Researcher: The target is a DUF2442 domain-containing protein from Pseudomonadota, possibly a single domain of it: MFPDVIAVETLPDYCLLLTFANNEQKRFDMKPYLHATVFQPLKDPNIFNRAHVDYGTVAWSDDIDIAPETLYSLSV

The starting minibinder is: EVLSDISVYKRVRVPSPDGSETYIELGLVRVIRVKENGKYTAYVKVYEMEGGLPLGLIQSKEYTASSEEELDRIVDEVLSQ

Predicted starting complex, target first:
Amino acid sequence: MFPDVIAVETLPDYCLLLTFANNEQKRFDMKPYLHATVFQPLKDPNIFNRAHVDYGTVAWSDDIDIAPETLYSLSV
Amino acid sequence: EVLSDISVYKRVRVPSPDGSETYIELGLVRVIRVKENGKYTAYVKVYEMEGGLPLGLIQSKEYTASSEEELDRIVDEVLSQ
Repeated sequence: MFPDVIAVETLPDYCLLLTFANNEQKRFDMKPYLHATVFQPLKDPNIFNRAHVDYGTVAWSDDIDIAPETLYSLSV
Repeated sequence: EVLSDISVYKRVRVPSPDGSETYIELGLVRVIRVKENGKYTAYVKVYEMEGGLPLGLIQSKEYTASSEEELDRIVDEVLSQ
């Protein structure tokens, strides 16, 4: 079981600063995933900077979000 | 109002020549059911697997019903596919 994301801030170099419901604050690096077809629009900083909390995870649009388990599992 | 947020892995069991079993994870289906303005909505999201974890959204469908019972029947049908 993993906690929900409750806040997100964008950091330089395609990183996210995540705050989780258990009060942990962790960083997630998006760079390894930007070559995936579904994430390629995030290479545009104007789209990447739209990161926001949506249902306990991070979304950039209605069509672009990331599975919440992965954010908790891979963030540091 | 969020009524539920349930995630189900879609897996295939593959027998090995030595008699052991392995699982190949095909994806994750996340179902978020909400109630807003007297309507019931289910967001059914499918994520592709990468490195053993669900990652990016590859399909997103929205279903609306006038009652929670009707919405539950719709979601059950979708998940059985």

Modeller: All structures and outcomes here are computed predictions, not measurements.

Researcher: What do the binder mutations R30Q, E48R and E50K do? R30 hydrogen-bonds to the backbone of target Y55 and rests on P68, while E48 grazes target A36 and V38, and E50 grazes Y33.

Modeller: Predicted affinity is much lower, with no reliable binding mode. Glutamine may lack arginine's reach, but the accompanying charge reversals could also be responsible.

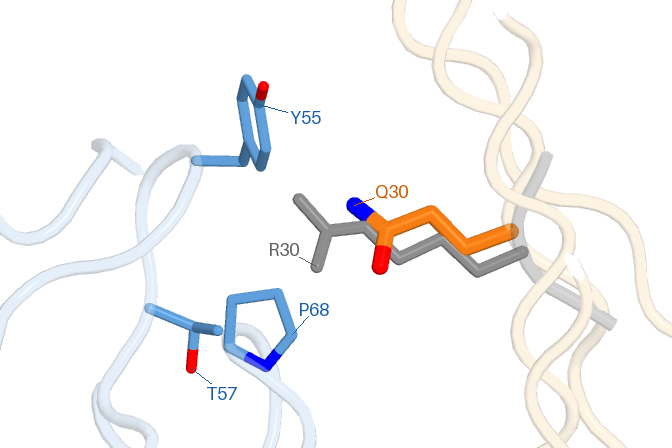
R30Q beside target Y55, T57 and P68, with the old side chain gray, the new one orange and the target's residues blue. Here and below, any dashes link polar atoms that lie close in one sampled model; only those that persist from model to model count as bonds in the text.

Researcher: And P54D, L57P and S80R? P54 lies against target A67 and hydrogen-bonds through its backbone to T70. L57 meets target D63 and D65, and S80 has no lasting contact.

Modeller: The predicted effect is strongly negative, and the pose becomes uncertain. Aspartate probably sits poorly against alanine, and a new proline could distort the binder's loop.

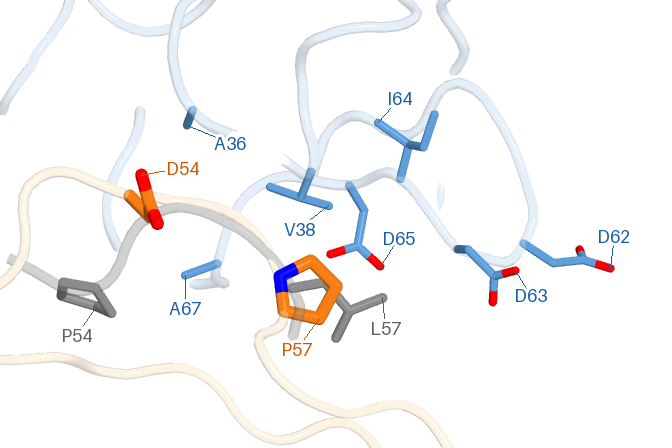
L57P and P54D near target D63, D65 and A67.

Researcher: What about L3I and V31A? Neither strand residue steadily touches the target.

Modeller: Predicted affinity is essentially unchanged, so the parent stays. Both positions remain out of contact. Binder K45 gains a salt bridge to target D54, without evident benefit.

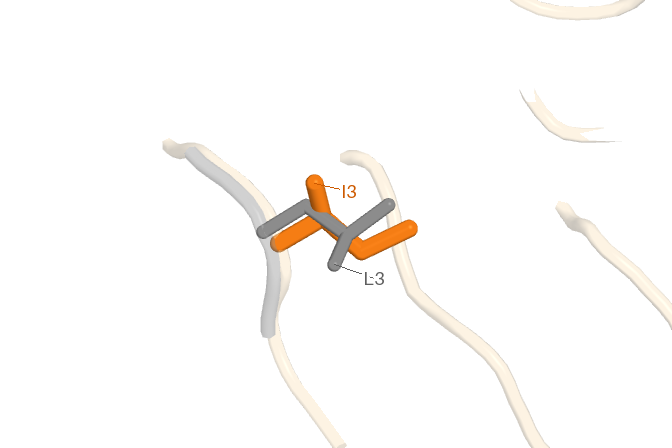
L3I, with no target residue close enough to draw.

Researcher: How do Y47W, L55F and L57R fare? Y47 hydrogen-bonds to target D65 and lies along D65, I66 and A67. Binder L55 nestles against target Y33, F39 and I66, pairing backbones with A67. L57 meets target D63 and D65.

Modeller: Predicted affinity falls sharply, leaving no dependable pose. The larger rings may crowd a close fit, and arginine's charge, though suited to aspartates, does not rescue the mutant.

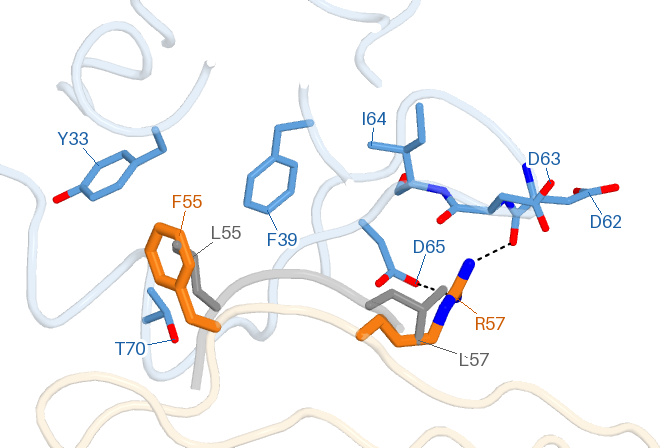
L55F and L57R near target Y33, F39, D63 and D65.

Researcher: Take Y47H, L53A and L55Q. Y47 and L55 cover the target's D65 to A67 stretch, and L53 leans on target T70 and L74.

Modeller: This has a large negative predicted effect, with no settled pose. Each replacement is smaller or more polar, so lost nonpolar contact is a plausible cause.

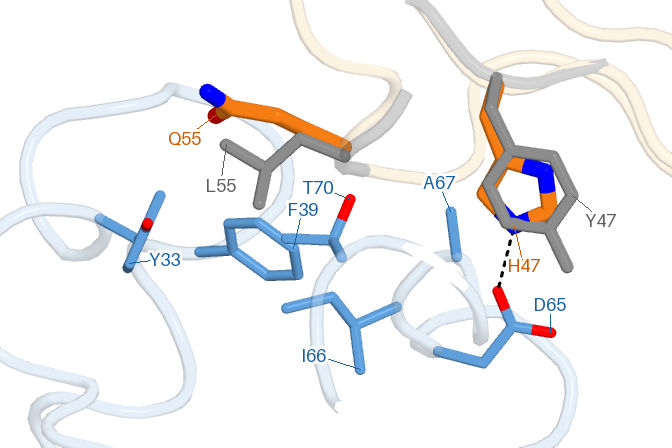
L55Q and Y47H near target Y33, F39, D65 and I66.

Researcher: What happens with E21S and S60R? Neither residue has a steady target contact.

Modeller: Predicted affinity is higher, and this mutant becomes the parent. R60 brushes target D62, S21 stays clear, and binder K45 bridges to target D54. Both mutations make the binder less negative, which may suit this acidic surface.

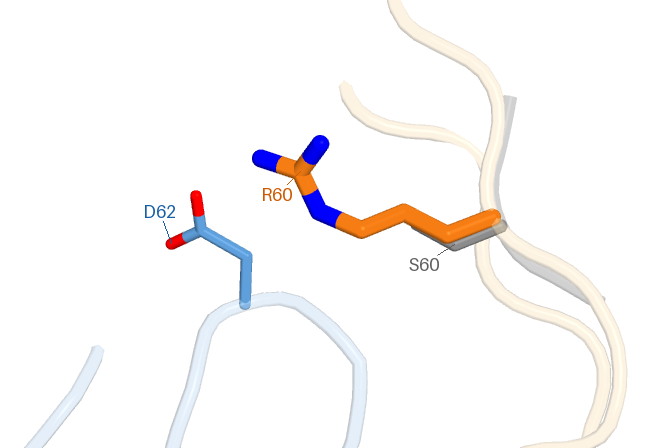
S60R beside target D62.

Researcher: Then E25A, E50D and G51N? Only E50 reaches the target, lightly touching H35.

Modeller: The predicted effect is positive, so all three join the parent. D50 skims target Y33, while A25 and N51 make no lasting contact. These contacts do not explain the gain.

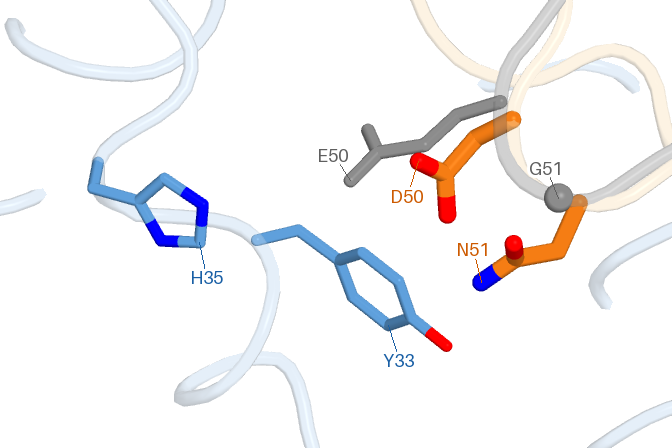
E50D and G51N near target Y33 and H35.

Researcher: Consider K45R, L55N and G56M. K45 forms salt bridges with target D54 and D65, L55 sits against target Y33, F39 and I66, and G56 grazes target V38, F39 and D65.

Modeller: Predicted affinity is far lower, and the binder cannot be placed reliably. Arginine keeps the charge, but asparagine is a poor match for a nonpolar patch, and methionine may not fit where glycine does.

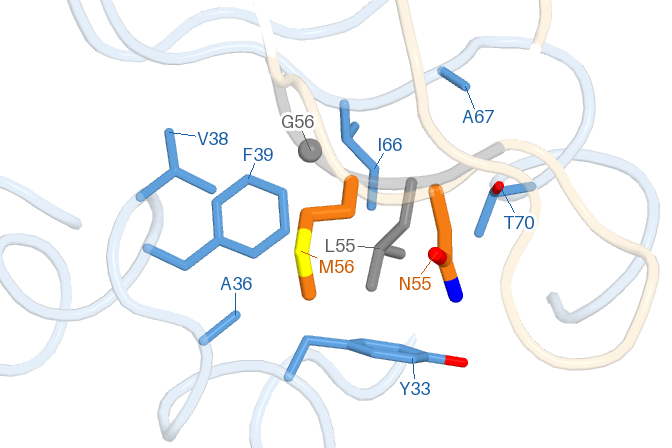
L55N and G56M near target Y33, V38, F39 and I66.

Researcher: What of R30M and P54Y? R30 engages target Y55 and P68, and P54 engages target A67 and T70.

Modeller: Their predicted effect is strongly negative, with no convincing pose. Methionine cannot donate arginine's hydrogen bond, and tyrosine may disturb the backbone shape that proline holds.

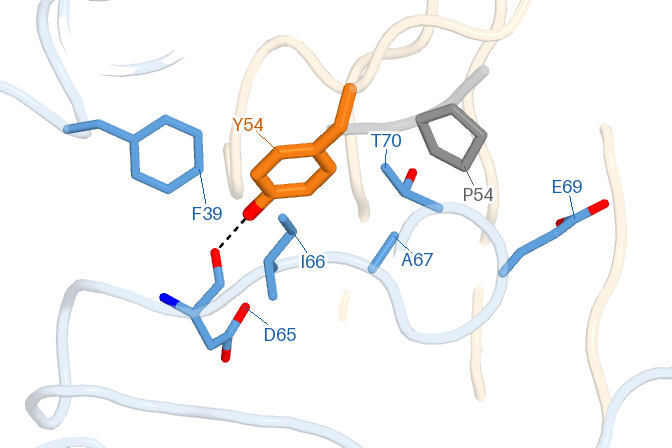
P54Y near target A67, E69 and T70.

Researcher: How about Y43E, K45T and L53A? In the parent, Y43 rests on target Y55, K45 pairs with target D54 and D65, and L53 touches target T70 and L74.

Modeller: Predicted affinity drops steeply, and no trustworthy pose emerges. The mutant gives up a ring, a positive charge and a nonpolar side chain, and any of these could matter.

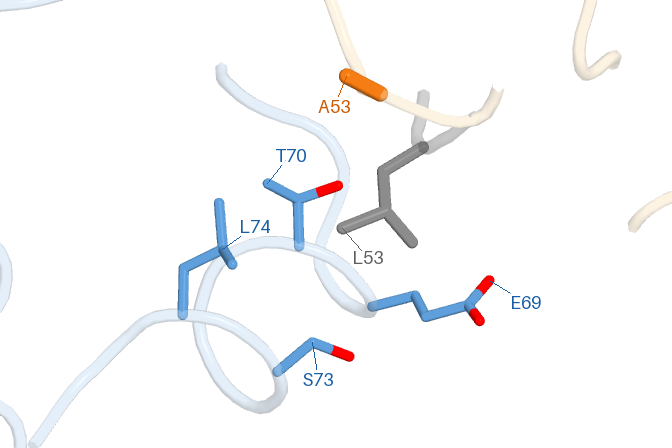
L53A, laid onto the parent's pose, near target E69, T70, S73 and L74.

Researcher: And D5V, Y47F and R60D? D5 grazes target Y55, Y47 hydrogen-bonds to target D65, and R60 now hydrogen-bonds to the backbone of target D62.

Modeller: The predicted effect is heavily negative, and the pose is unresolved. Phenylalanine lacks the bonding hydroxyl, while D60 would put negative charge near target aspartates, so neither can be singled out.

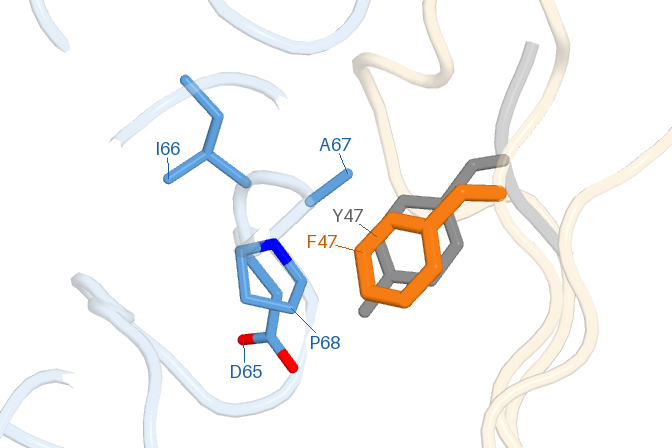
Y47F near target D65, I66, A67 and P68.

Researcher: What do R30L, L55N and I58F give? R30 binds the backbone of target Y55, binder L55 occupies the target's Y33, F39 and I66 patch, and I58 just reaches target V38.

Modeller: Much lower predicted affinity, without a reliable pose. Losing arginine's hydrogen bond and leucine's nonpolar contact probably hurts, and the bulkier F58 may contribute.

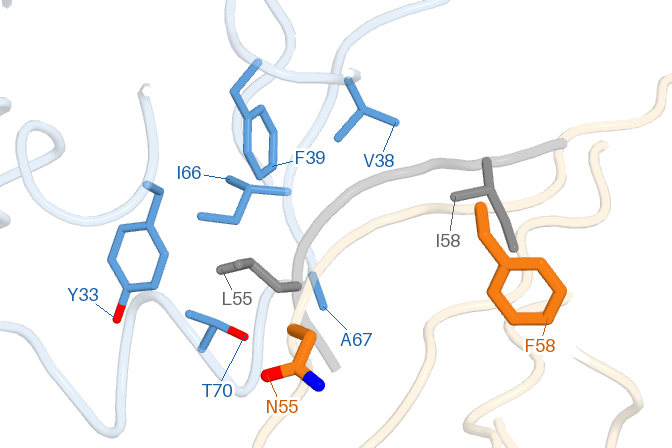
L55N and I58F near target Y33, V38, F39 and I66.

Researcher: How does D5Y with R30I compare? D5 brushes target Y55, and R30 bonds to that residue's backbone while touching P68.

Modeller: Predicted affinity is lower. I30 still touches target P68 but loses the hydrogen bond, and Y5 only skims target Y55 and P68. Binder P54 picks up target E69, while R60 loses its bond to target D62. The missing bonds may explain the decline, although a pose evidently survives without R30.

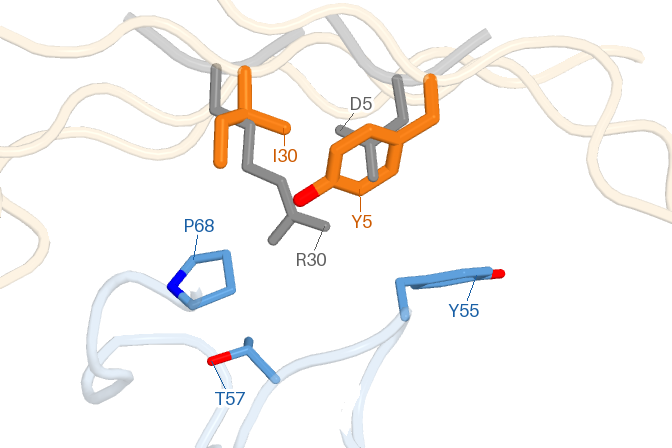
R30I and D5Y near target Y55, T57 and P68.

Researcher: What about G56M and L57Y? G56 lies close to target V38, F39 and D65, and L57 against target D63 and D65.

Modeller: A large negative effect is predicted, with no clear pose. Both add bulk, which could push the neighboring binder L55 away from the target.

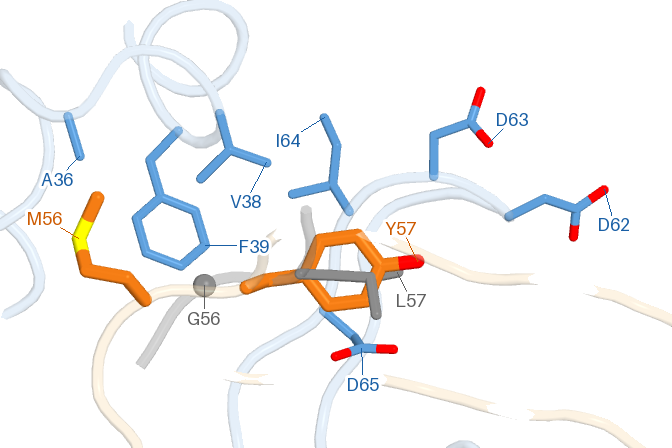
L57Y and G56M near target V38, F39, D63 and D65.

Researcher: Take Y43W, Y47N and L57K. Y43 contacts target Y55, Y47 spans target D65 to A67, and L57 contacts target D63 and D65.

Modeller: Predicted affinity is far lower, and the placement is uncertain. Asparagine is probably too short to replace tyrosine. Like arginine earlier, lysine at 57 brings no rescue despite the nearby acids.

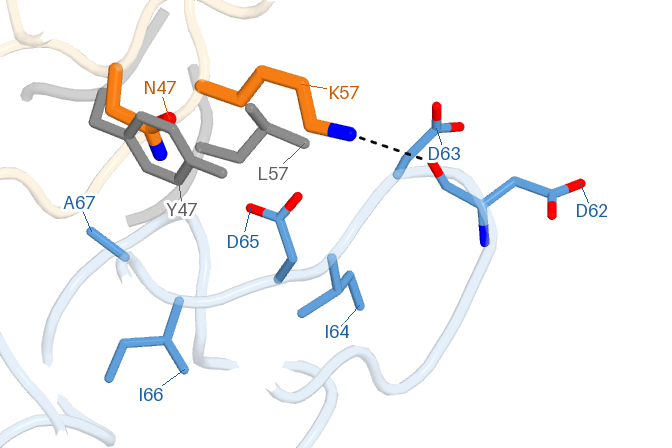
L57K and Y47N near target D63, D65, I66 and A67.

Researcher: And E48Y, L53F and L55E? E48 grazes target A36 and V38, L53 meets target T70 and L74, and L55 contacts target Y33, F39, I66 and A67.

Modeller: The predicted effect is strongly negative. Y48 settles on target V38, F53 extends to target E69 and S73, and P54 also reaches E69. E55 keeps target Y33 and the A67 backbone pairing but loses F39 and I66, and R60 loses its bond to target D62. A charge in the nonpolar patch probably outweighs the added contacts.

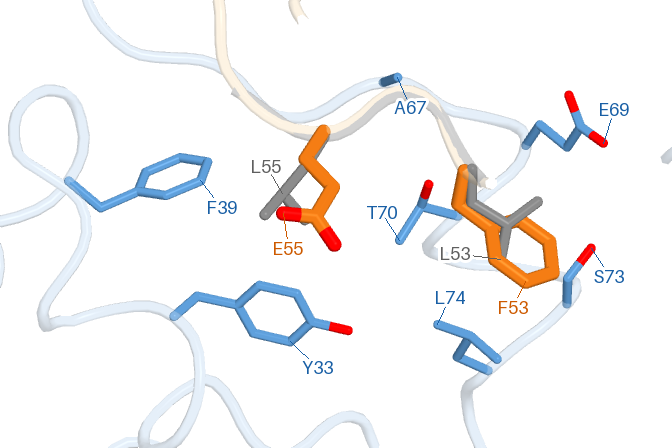
L55E and L53F near target Y33, F39, E69, T70 and S73.

Researcher: What do Y43H, V46T and L53M do? Y43 rests on target Y55, V46 has no steady contact, and L53 leans on target T70 and L74.

Modeller: Predicted affinity is higher, making this the new parent. H43 stays on target Y55, T46 remains out of contact, and M53 keeps target T70 while trading L74 for E69. Binder P17 gains a backbone hydrogen bond to target T37, and R60 a salt bridge to target D63. Flexible methionine may let the binder settle better, but no mutation is tested alone.

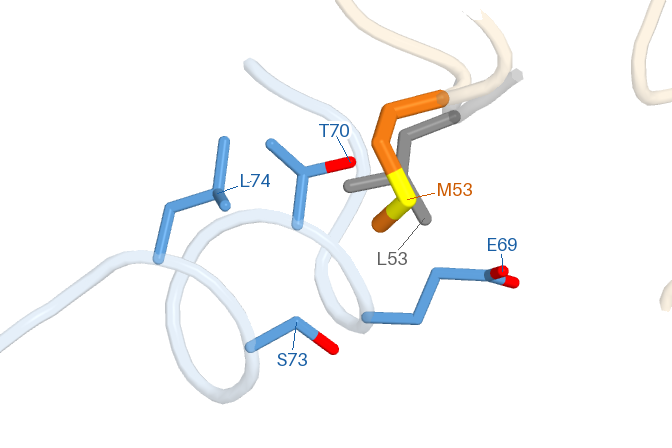
L53M near target E69, T70, S73 and L74.

Researcher: Which design is best overall?

Modeller: That last mutant, with far higher predicted affinity than the start and a confidently modelled interface. It carries E21S, E25A, Y43H, V46T, E50D, G51N, L53M and S60R: EVLSDISVYKRVRVPSPDGSSTYIALGLVRVIRVKENGKYTAHVKTYEMDNGMPLGLIQRKEYTASSEEELDRIVDEVLSQ

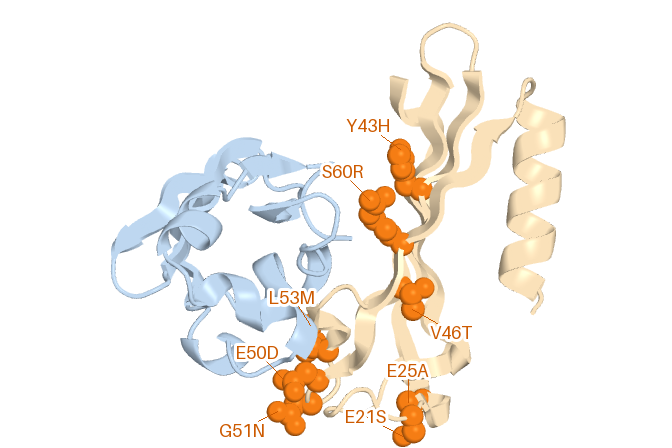
The final complex, with the target pale blue, the binder pale orange and side chains that differ from the start as orange spheres.

Researcher: What does this target want from a binder?

Modeller: The predictions favor a strand pairing with the backbone of target A67, with binder L55 against target Y33, F39 and I66, flanked by P54, a small G56 and L57. Binder Y47 supplies a ring and a hydroxyl at target D65. Positive side chains at 45 and 60 complement target D54, D65, D62 and D63. Around target Y55, the predictions favor R30 for the backbone hydrogen bond, nonpolar V2, I32 and V34, and histidine or tyrosine at 43. Methionine or leucine at 53 suits target T70.

They disfavor polar or charged residues at 55, extra bulk from 54 to 57, and replacing R30, K45 or Y47. Because the mutations come in groups, these preferences are inferences rather than isolated effects.